Side-chain replacements in a nanobody against a cytoplasmic protein

The binder covers a largely helical, hydrophobic surface of its target, a cytoplasmic protein, along with part of a neighbouring strand and the loop at the start of the chain. All structures and outcomes here are computed predictions, and none comes from an experiment.

The target sequence, which may be one domain of the protein: MDINGIKVASVERFNKYAEWLARQMVAGVPLASHACPHCGSALHAIANGDKGDQWDSTCACPVCDKMFHRSIIHGEGAPAINIIKLDRGW

The starting binder, a nanobody of 118 residues: QVQLQESGGGLVQPGGSLRLSCAASGFTFQDYVMSWVRQAPGEGREWVSSITWLLNATYYADSVKGRFTIARDNVKNTLYLLMDSLKSDDTAVYYCARFDLRYAGISWGQGTQVTVSS

In silico complex, binder last:
């Protein structure tokens, strides 16, 4: 299935992500953007940490369902985001 | 250019019903998440409901579940909000919103006033 040229693996998972993102945007929650390392889709994560915080997550892309590790490092200004592609296992 | 024009607001008594409409133009309506967002006097904007384009999945804030119904007509490029069992707490300006998920951008309509009062 395509969304503005984006192919999705699961309609239900993508729709839930879309609803969640819309709620964050309306609430004014700070967001940081990065690309999925597998499919290139623009993804957004909550970025309201304090200076010095580091948040690590194992993530599934809401578009392609493939796994990646995301590290968000909060400092002054926009956080630094590091992505590690996960092809198999963790 | 994106244009969103809401209509259908008005004064209604508690327990009453209204249907809001949002006429959309300037973009491919059927390809976007569309939402209703409301703002009561002196408050921030509150997300009310969204409808996606994939299988027209619908989502509602807890405060309106069971009372409000979002719908879209992709032939007429129109978004609807059917509001039943209205309460005074539903008094707000209601905005139609288009969400661009790639850029995390929102396009807003001008709003329509809903007032629920005895």
């Amino acid at each position: 299935m395509d969304i503005n040229g984006i192919k999705v693996a699961s309609v239900e998972r993508f729709n839930k992500y879309a609803e969640w993102l819309a709620r964050q945007m309306v609430a004014g929650v700070p967001l940081a953007s990065h690309a999925c390392p597998h499919c290139g889709s623009a993804l957004h994560a909550i970025a309201n940490g304090d200076k010095g915080d580091q948040w690590d997550s194992t993530c599934a892309c809401p578009v392609c369902d493939k796994m990646f590790h995301r590290s968000i490092i909060h400092g002054e200004g926009a956080p630094a985001i590091n992505i590690i592609k996960l092809d198999r296992g963790w | 250019q994106v244009q969103l024009q809401e209509s259908g607001g008005g004064l209604v008594q508690p327990g009453g019903s209204l249907r809001l409409s949002c006429a959309a133009s300037g973009f491919t309506f059927q390809d976007y998440v569309m939402s209703w967002v409301r703002q009561a006097p002196g408050e921030g904007r509150e997300w009310v409901s969204s409808i996606t384009w994939l299988l027209n999945a619908t989502y509602y804030a807890d405060s309106v579940k069971g009372r409000f119904t979002i719908a879209r007509d992709n032939v007429k490029n129109t978004l609807y909000l059917l509001m039943d069992s209205l309460k005074s707490d539903d008094t707000a300006v209601y905005y139609c919103a288009r969400f661009d998920l790639r850029y995390a951008g929102i396009s807003w309509g001008q709003g329509t006033q809903v007032t629920v009062s005895s």

Numbering runs sequentially along each chain and follows no antibody scheme. At the start, the binder's CDR2 loop meets target M1, I3, V11, N15 and E19. Its CDR3 loop lies along the target helix from F14 to V26 and forms backbone hydrogen bonds to target H44, while framework residues V37 and W47 gather around target V26. Each variant makes one replacement in the current lead, the best design so far, and is compared with it.

Adding the replacement F to I at position 99 to the binder should make binding tighter. This CDR3 residue keeps its contacts with target A22 and M25 but gives up V26, which binder I106 picks up, and binder W47 loses target E19. The smaller isoleucine may let the loop settle more comfortably against the helix. This variant becomes the current lead.

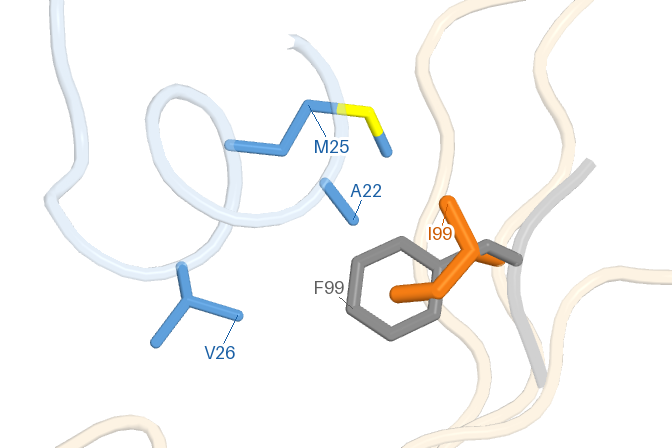
F to I at position 99, with the old side chain in gray, the new one in orange, and target A22, M25 and V26 in blue. These views use one predicted model apiece and draw its polar contacts as dashes; the description keeps to bonds found in a majority of the models.

There is reason to expect that A to I at position 57 makes binding to the target weaker. Both side chains rest against target N15 from CDR2, so the added bulk finds no new partner. A branched hydrophobic group may crowd this polar residue, which hydrogen bonds to binder T52 and the backbone of L54. Alanine stays.

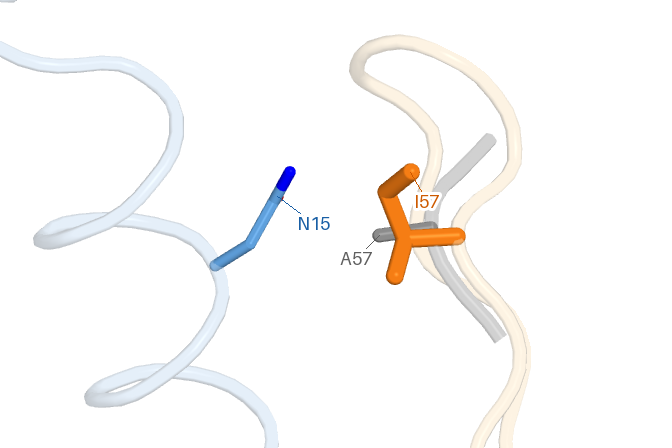
A to I at position 57, beside target N15.

Under the variant with G to E at position 105, interaction with the target is predicted to be favoured. This CDR3 position only grazes target M25 before and after, although binder W47 regains target E19. The contacts offer little explanation, but giving up a flexible glycine may steady the loop. E105 joins I99 in the current lead.

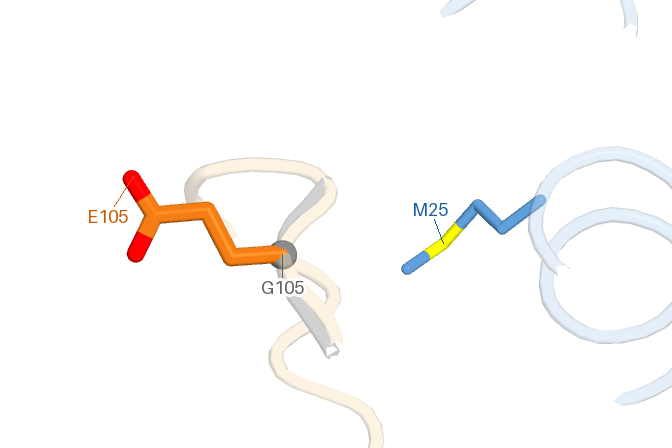
G to E at position 105, beside target M25.

One would expect the variant with R to H at position 102 to bind about as tightly as the current lead. Histidine keeps this CDR3 residue's backbone hydrogen bond to target H44 and adds a contact with target A42, while binder W47 loses target E19. A bond made by the main chain can survive a change of side chain. The lead is unchanged.

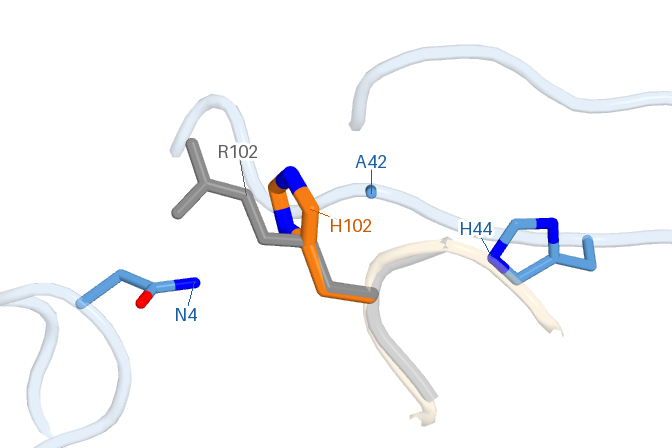
R to H at position 102, with target N4, A42 and H44.

With R to Y at position 102, the binder may well bind much as before. Tyrosine also reaches target A42 and preserves the backbone bond to target H44, this time with no loss elsewhere. Touching A42 therefore seems to be worth little, and arginine is retained.

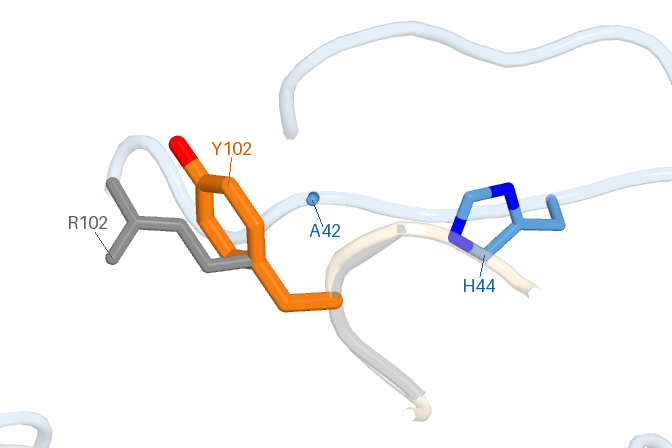
R to Y at position 102, with target A42 and H44.

Adding S to M at position 35 should make binding much weaker. In CDR1, serine only brushes target A22, whereas methionine presses against both A22 and V26. Binder L54 gains target M1, and binder W47 loses target E19. The long side chain probably wedges into a space too small for it, a reminder that added contacts need not mean a better fit. Serine stays.

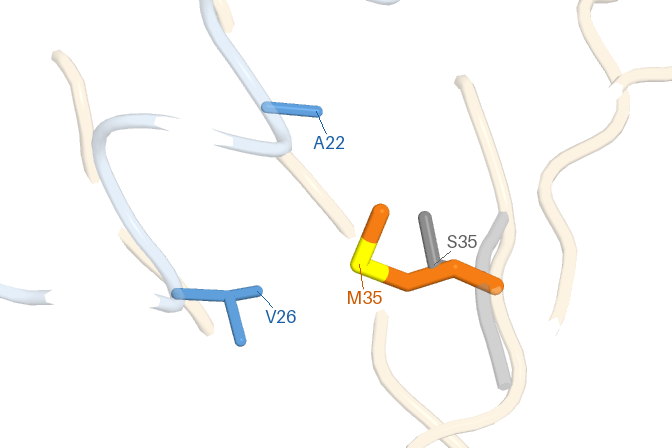
S to M at position 35, with target A22 and V26.

There is reason to expect that L to I at position 101 makes binding neither stronger nor weaker. Either CDR3 side chain nestles against target F14, A18 and L21, and the backbone bond to target H44 persists, though binder W47 loses target E19. This hydrophobic patch appears to accept both shapes. The lead keeps leucine.

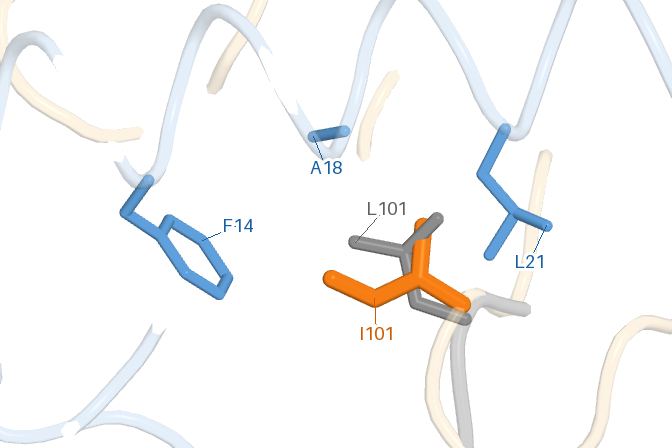
L to I at position 101, with target F14, A18 and L21.

Under the variant with I to L at position 99, interaction with the target is expected to be disfavoured. Leucine touches target A22 and M25 just as isoleucine does, so the contacts alone do not explain the drop. The two differ in where they branch, which suggests that this site is sensitive to shape. Isoleucine remains.

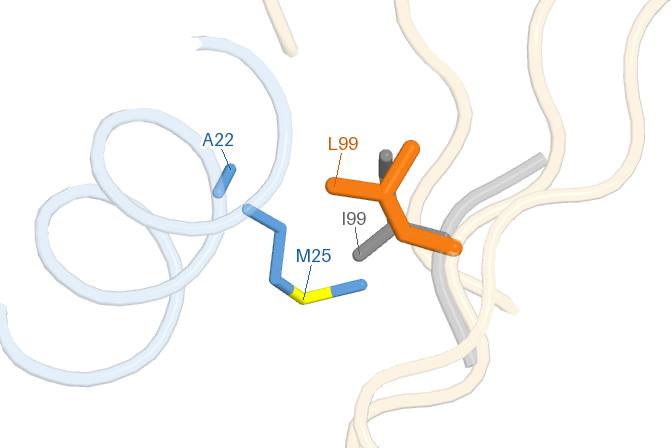
I to L at position 99, with target A22 and M25.

One would expect the variant with L to M at position 55 to bind about as tightly as the current lead. Methionine takes over leucine's contact from CDR2 to target V11, and binder L54 gains target M1. One hydrophobic side chain seems to stand in for the other, and the replacement is not kept.

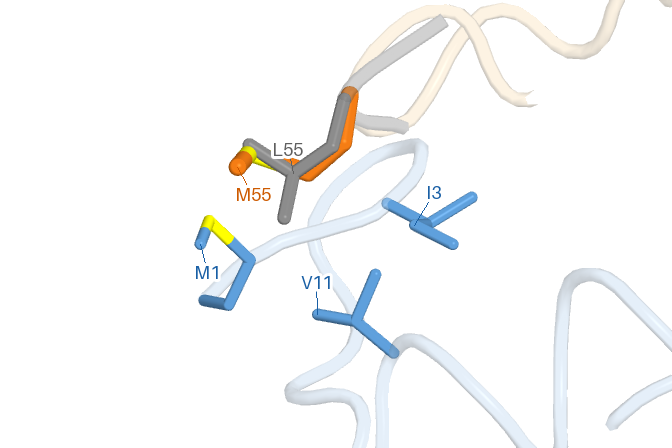
L to M at position 55, with target M1, I3 and V11.

With S to R at position 50, the binder may well bind far less avidly. The CDR2 serine makes only a glancing contact with target A22. The arginine variant cannot be placed reliably on the target, so its contacts are unknown, but a long, charged side chain plausibly has no room this close to the helix. Serine is retained.

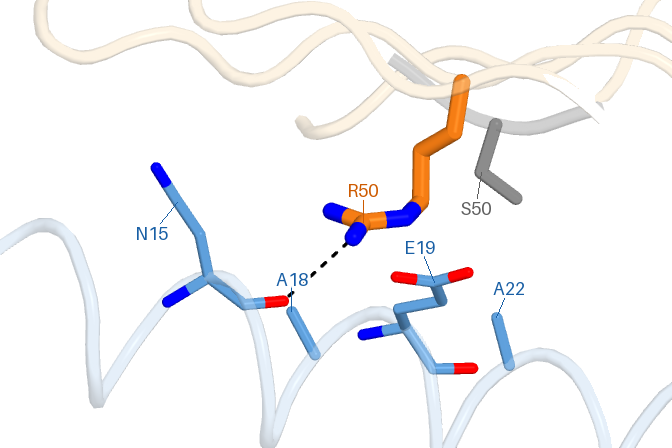
S to R at position 50, with target N15, A18, E19 and A22.

Adding W to A at position 53 should make binding tighter. In the current lead this CDR2 tryptophan leans on target F14. Alanine has no lasting contact with the target, but binder L55 now reaches target M1. Removing the large ring may let the rest of the loop sit better. A53 is carried forward with I99 and E105.

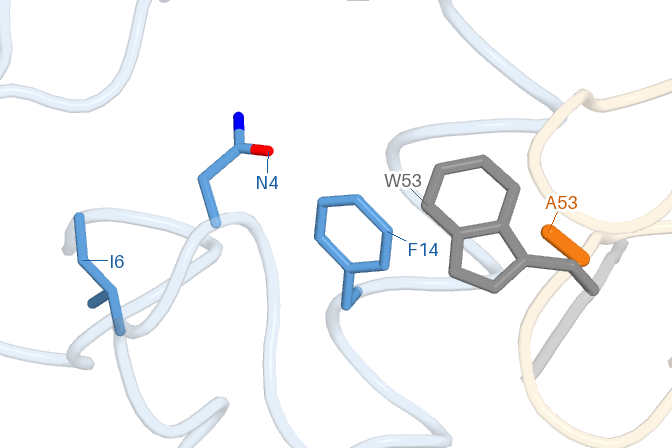
W to A at position 53, with target N4, I6 and F14.

There is reason to expect that E to V at position 105 leaves binding about the same. Valine, like glutamate, only skims target M25. The negative charge thus appears unnecessary, which fits the idea that the earlier gain comes from replacing glycine. Glutamate stays in the lead.

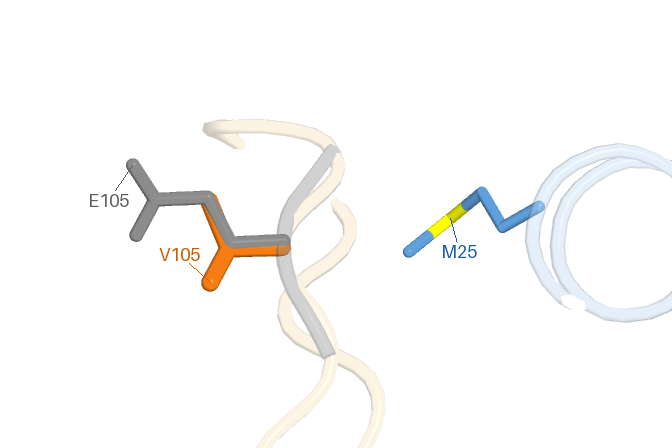
E to V at position 105, beside target M25.

Under the variant with R to Y at position 102, now made in the lead carrying A53, interaction is predicted to be essentially unaffected. Tyrosine again adds target A42 and keeps the backbone bond to target H44, while binder L55 loses target M1. The backbone still seems to matter more than the side chain, and arginine remains.

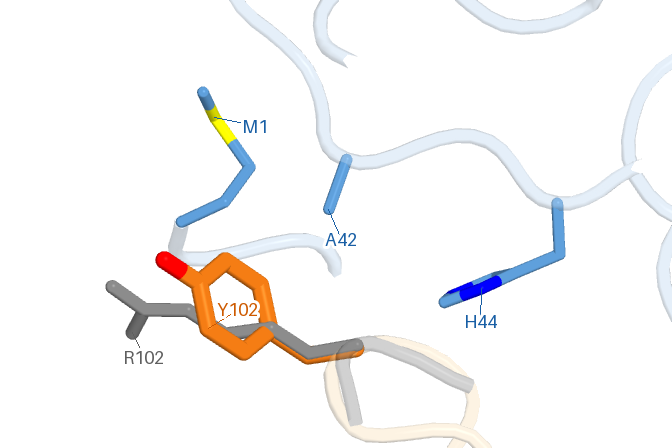
R to Y at position 102, with target M1, A42 and H44.

One would expect the variant with L to I at position 55 to bind far more weakly than the current lead. Isoleucine holds target V11 but loses M1, and binder L54 gains target V11. The M1 contact also disappears in the preceding variant at no evident cost, so its loss is a poor explanation. Branching next to the backbone may instead strain this part of CDR2. Leucine stays.

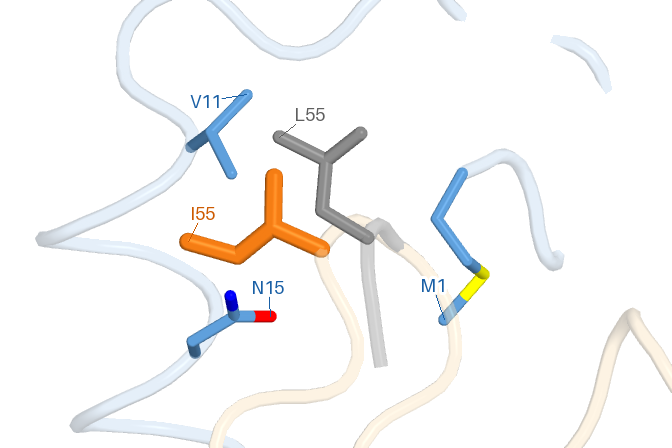
L to I at position 55, with target M1, V11 and N15.

With L to E at position 55, the binder may well bind about as avidly as before. Glutamate likewise keeps target V11 and loses M1. Leucine, methionine and glutamate all lack a branch at the first side-chain carbon, so shape probably counts for more than hydrophobicity here. The lead does not change.

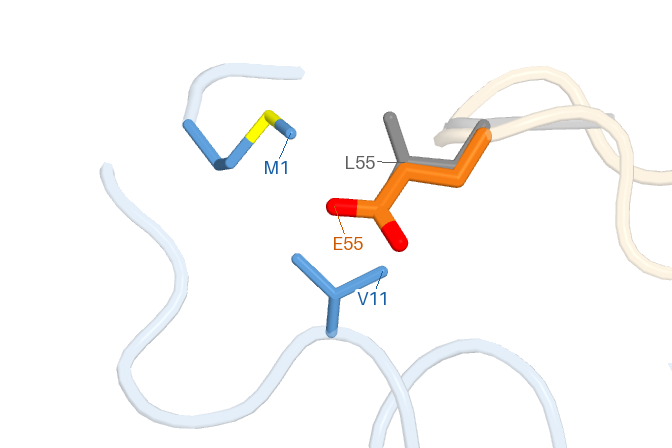
L to E at position 55, with target M1 and V11.

Adding L to V at position 101 should make binding no different. Valine retains target F14, A18 and L21 and the backbone bond to H44. It also touches target Y17, while binder A53 gains target I3. The patch seems able to accommodate a smaller aliphatic group, but leucine is kept.

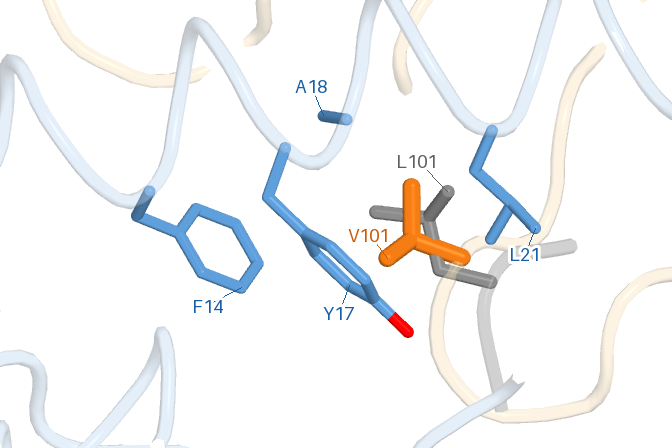
L to V at position 101, with target F14, Y17, A18 and L21.

There is reason to expect that I to V at position 99 makes binding weaker. Target A22 and M25 remain in contact. Valine branches as isoleucine does but is one carbon smaller, and it may fill the space less completely. Isoleucine is retained.

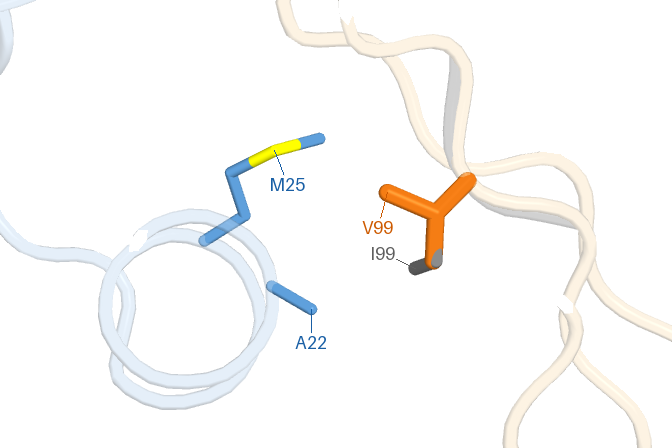
I to V at position 99, with target A22 and M25.

Under the variant with T to R at position 52, interaction is predicted to be strongly disfavoured. The CDR2 threonine sits against target N15 and hydrogen bonds to it, whereas arginine yields no dependable model of the complex. The much longer side chain probably breaks that bond and crowds its surroundings. Threonine stays.

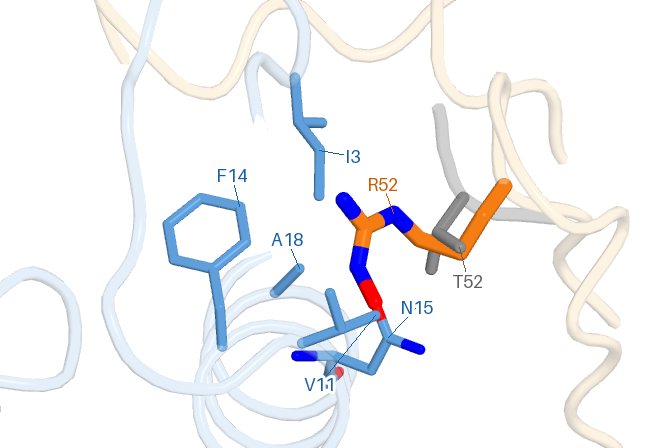
T to R at position 52, with target I3, V11, F14, N15 and A18.

The best design overall combines W to A at position 53, F to I at position 99 and G to E at position 105. It is predicted to bind far better than the starting nanobody, and its interface is modelled with confidence.

Its sequence: QVQLQESGGGLVQPGGSLRLSCAASGFTFQDYVMSWVRQAPGEGREWVSSITALLNATYYADSVKGRFTIARDNVKNTLYLLMDSLKSDDTAVYYCARIDLRYAEISWGQGTQVTVSS

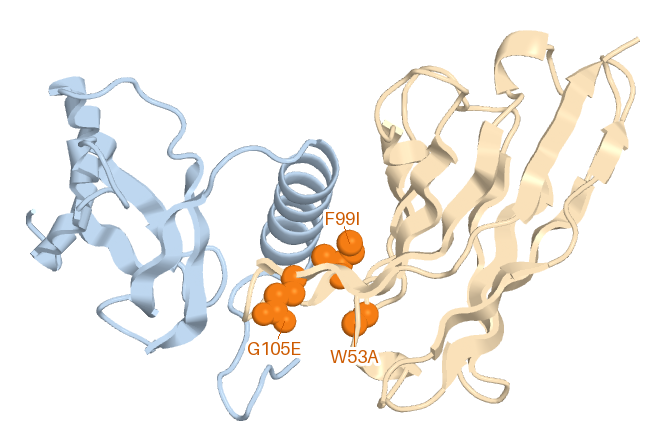
The whole final complex, with the target in pale blue, the binder in pale orange, and side chains that differ from the start as orange spheres.

The predictions favour a binder that lays aliphatic CDR3 side chains along the target helix. Binder position 99, against target A22 and M25, is selective, with isoleucine preferred over phenylalanine, leucine and valine. Position 101 accepts leucine, isoleucine or valine against target F14, A18 and L21. Binder residues 101 and 102 hold target H44 through their backbone, and arginine, histidine and tyrosine all serve at 102. At position 105, glutamate is preferred to glycine and valine does about as well. Binder V37, W47, Y59, L54, A104 and I106 complete the modelled interface, although their preferences are untested.

In CDR1 and CDR2, the predictions mostly favour small side chains: threonine at 52 to hydrogen bond with target N15, alanine at 53 and 57, and serine at 35 and 50 facing target A22. Position 55 can meet target V11 with leucine, methionine or glutamate. The choices to avoid most are methionine at 35, arginine at 50 or 52, and isoleucine at 55, each of which is expected to weaken binding sharply.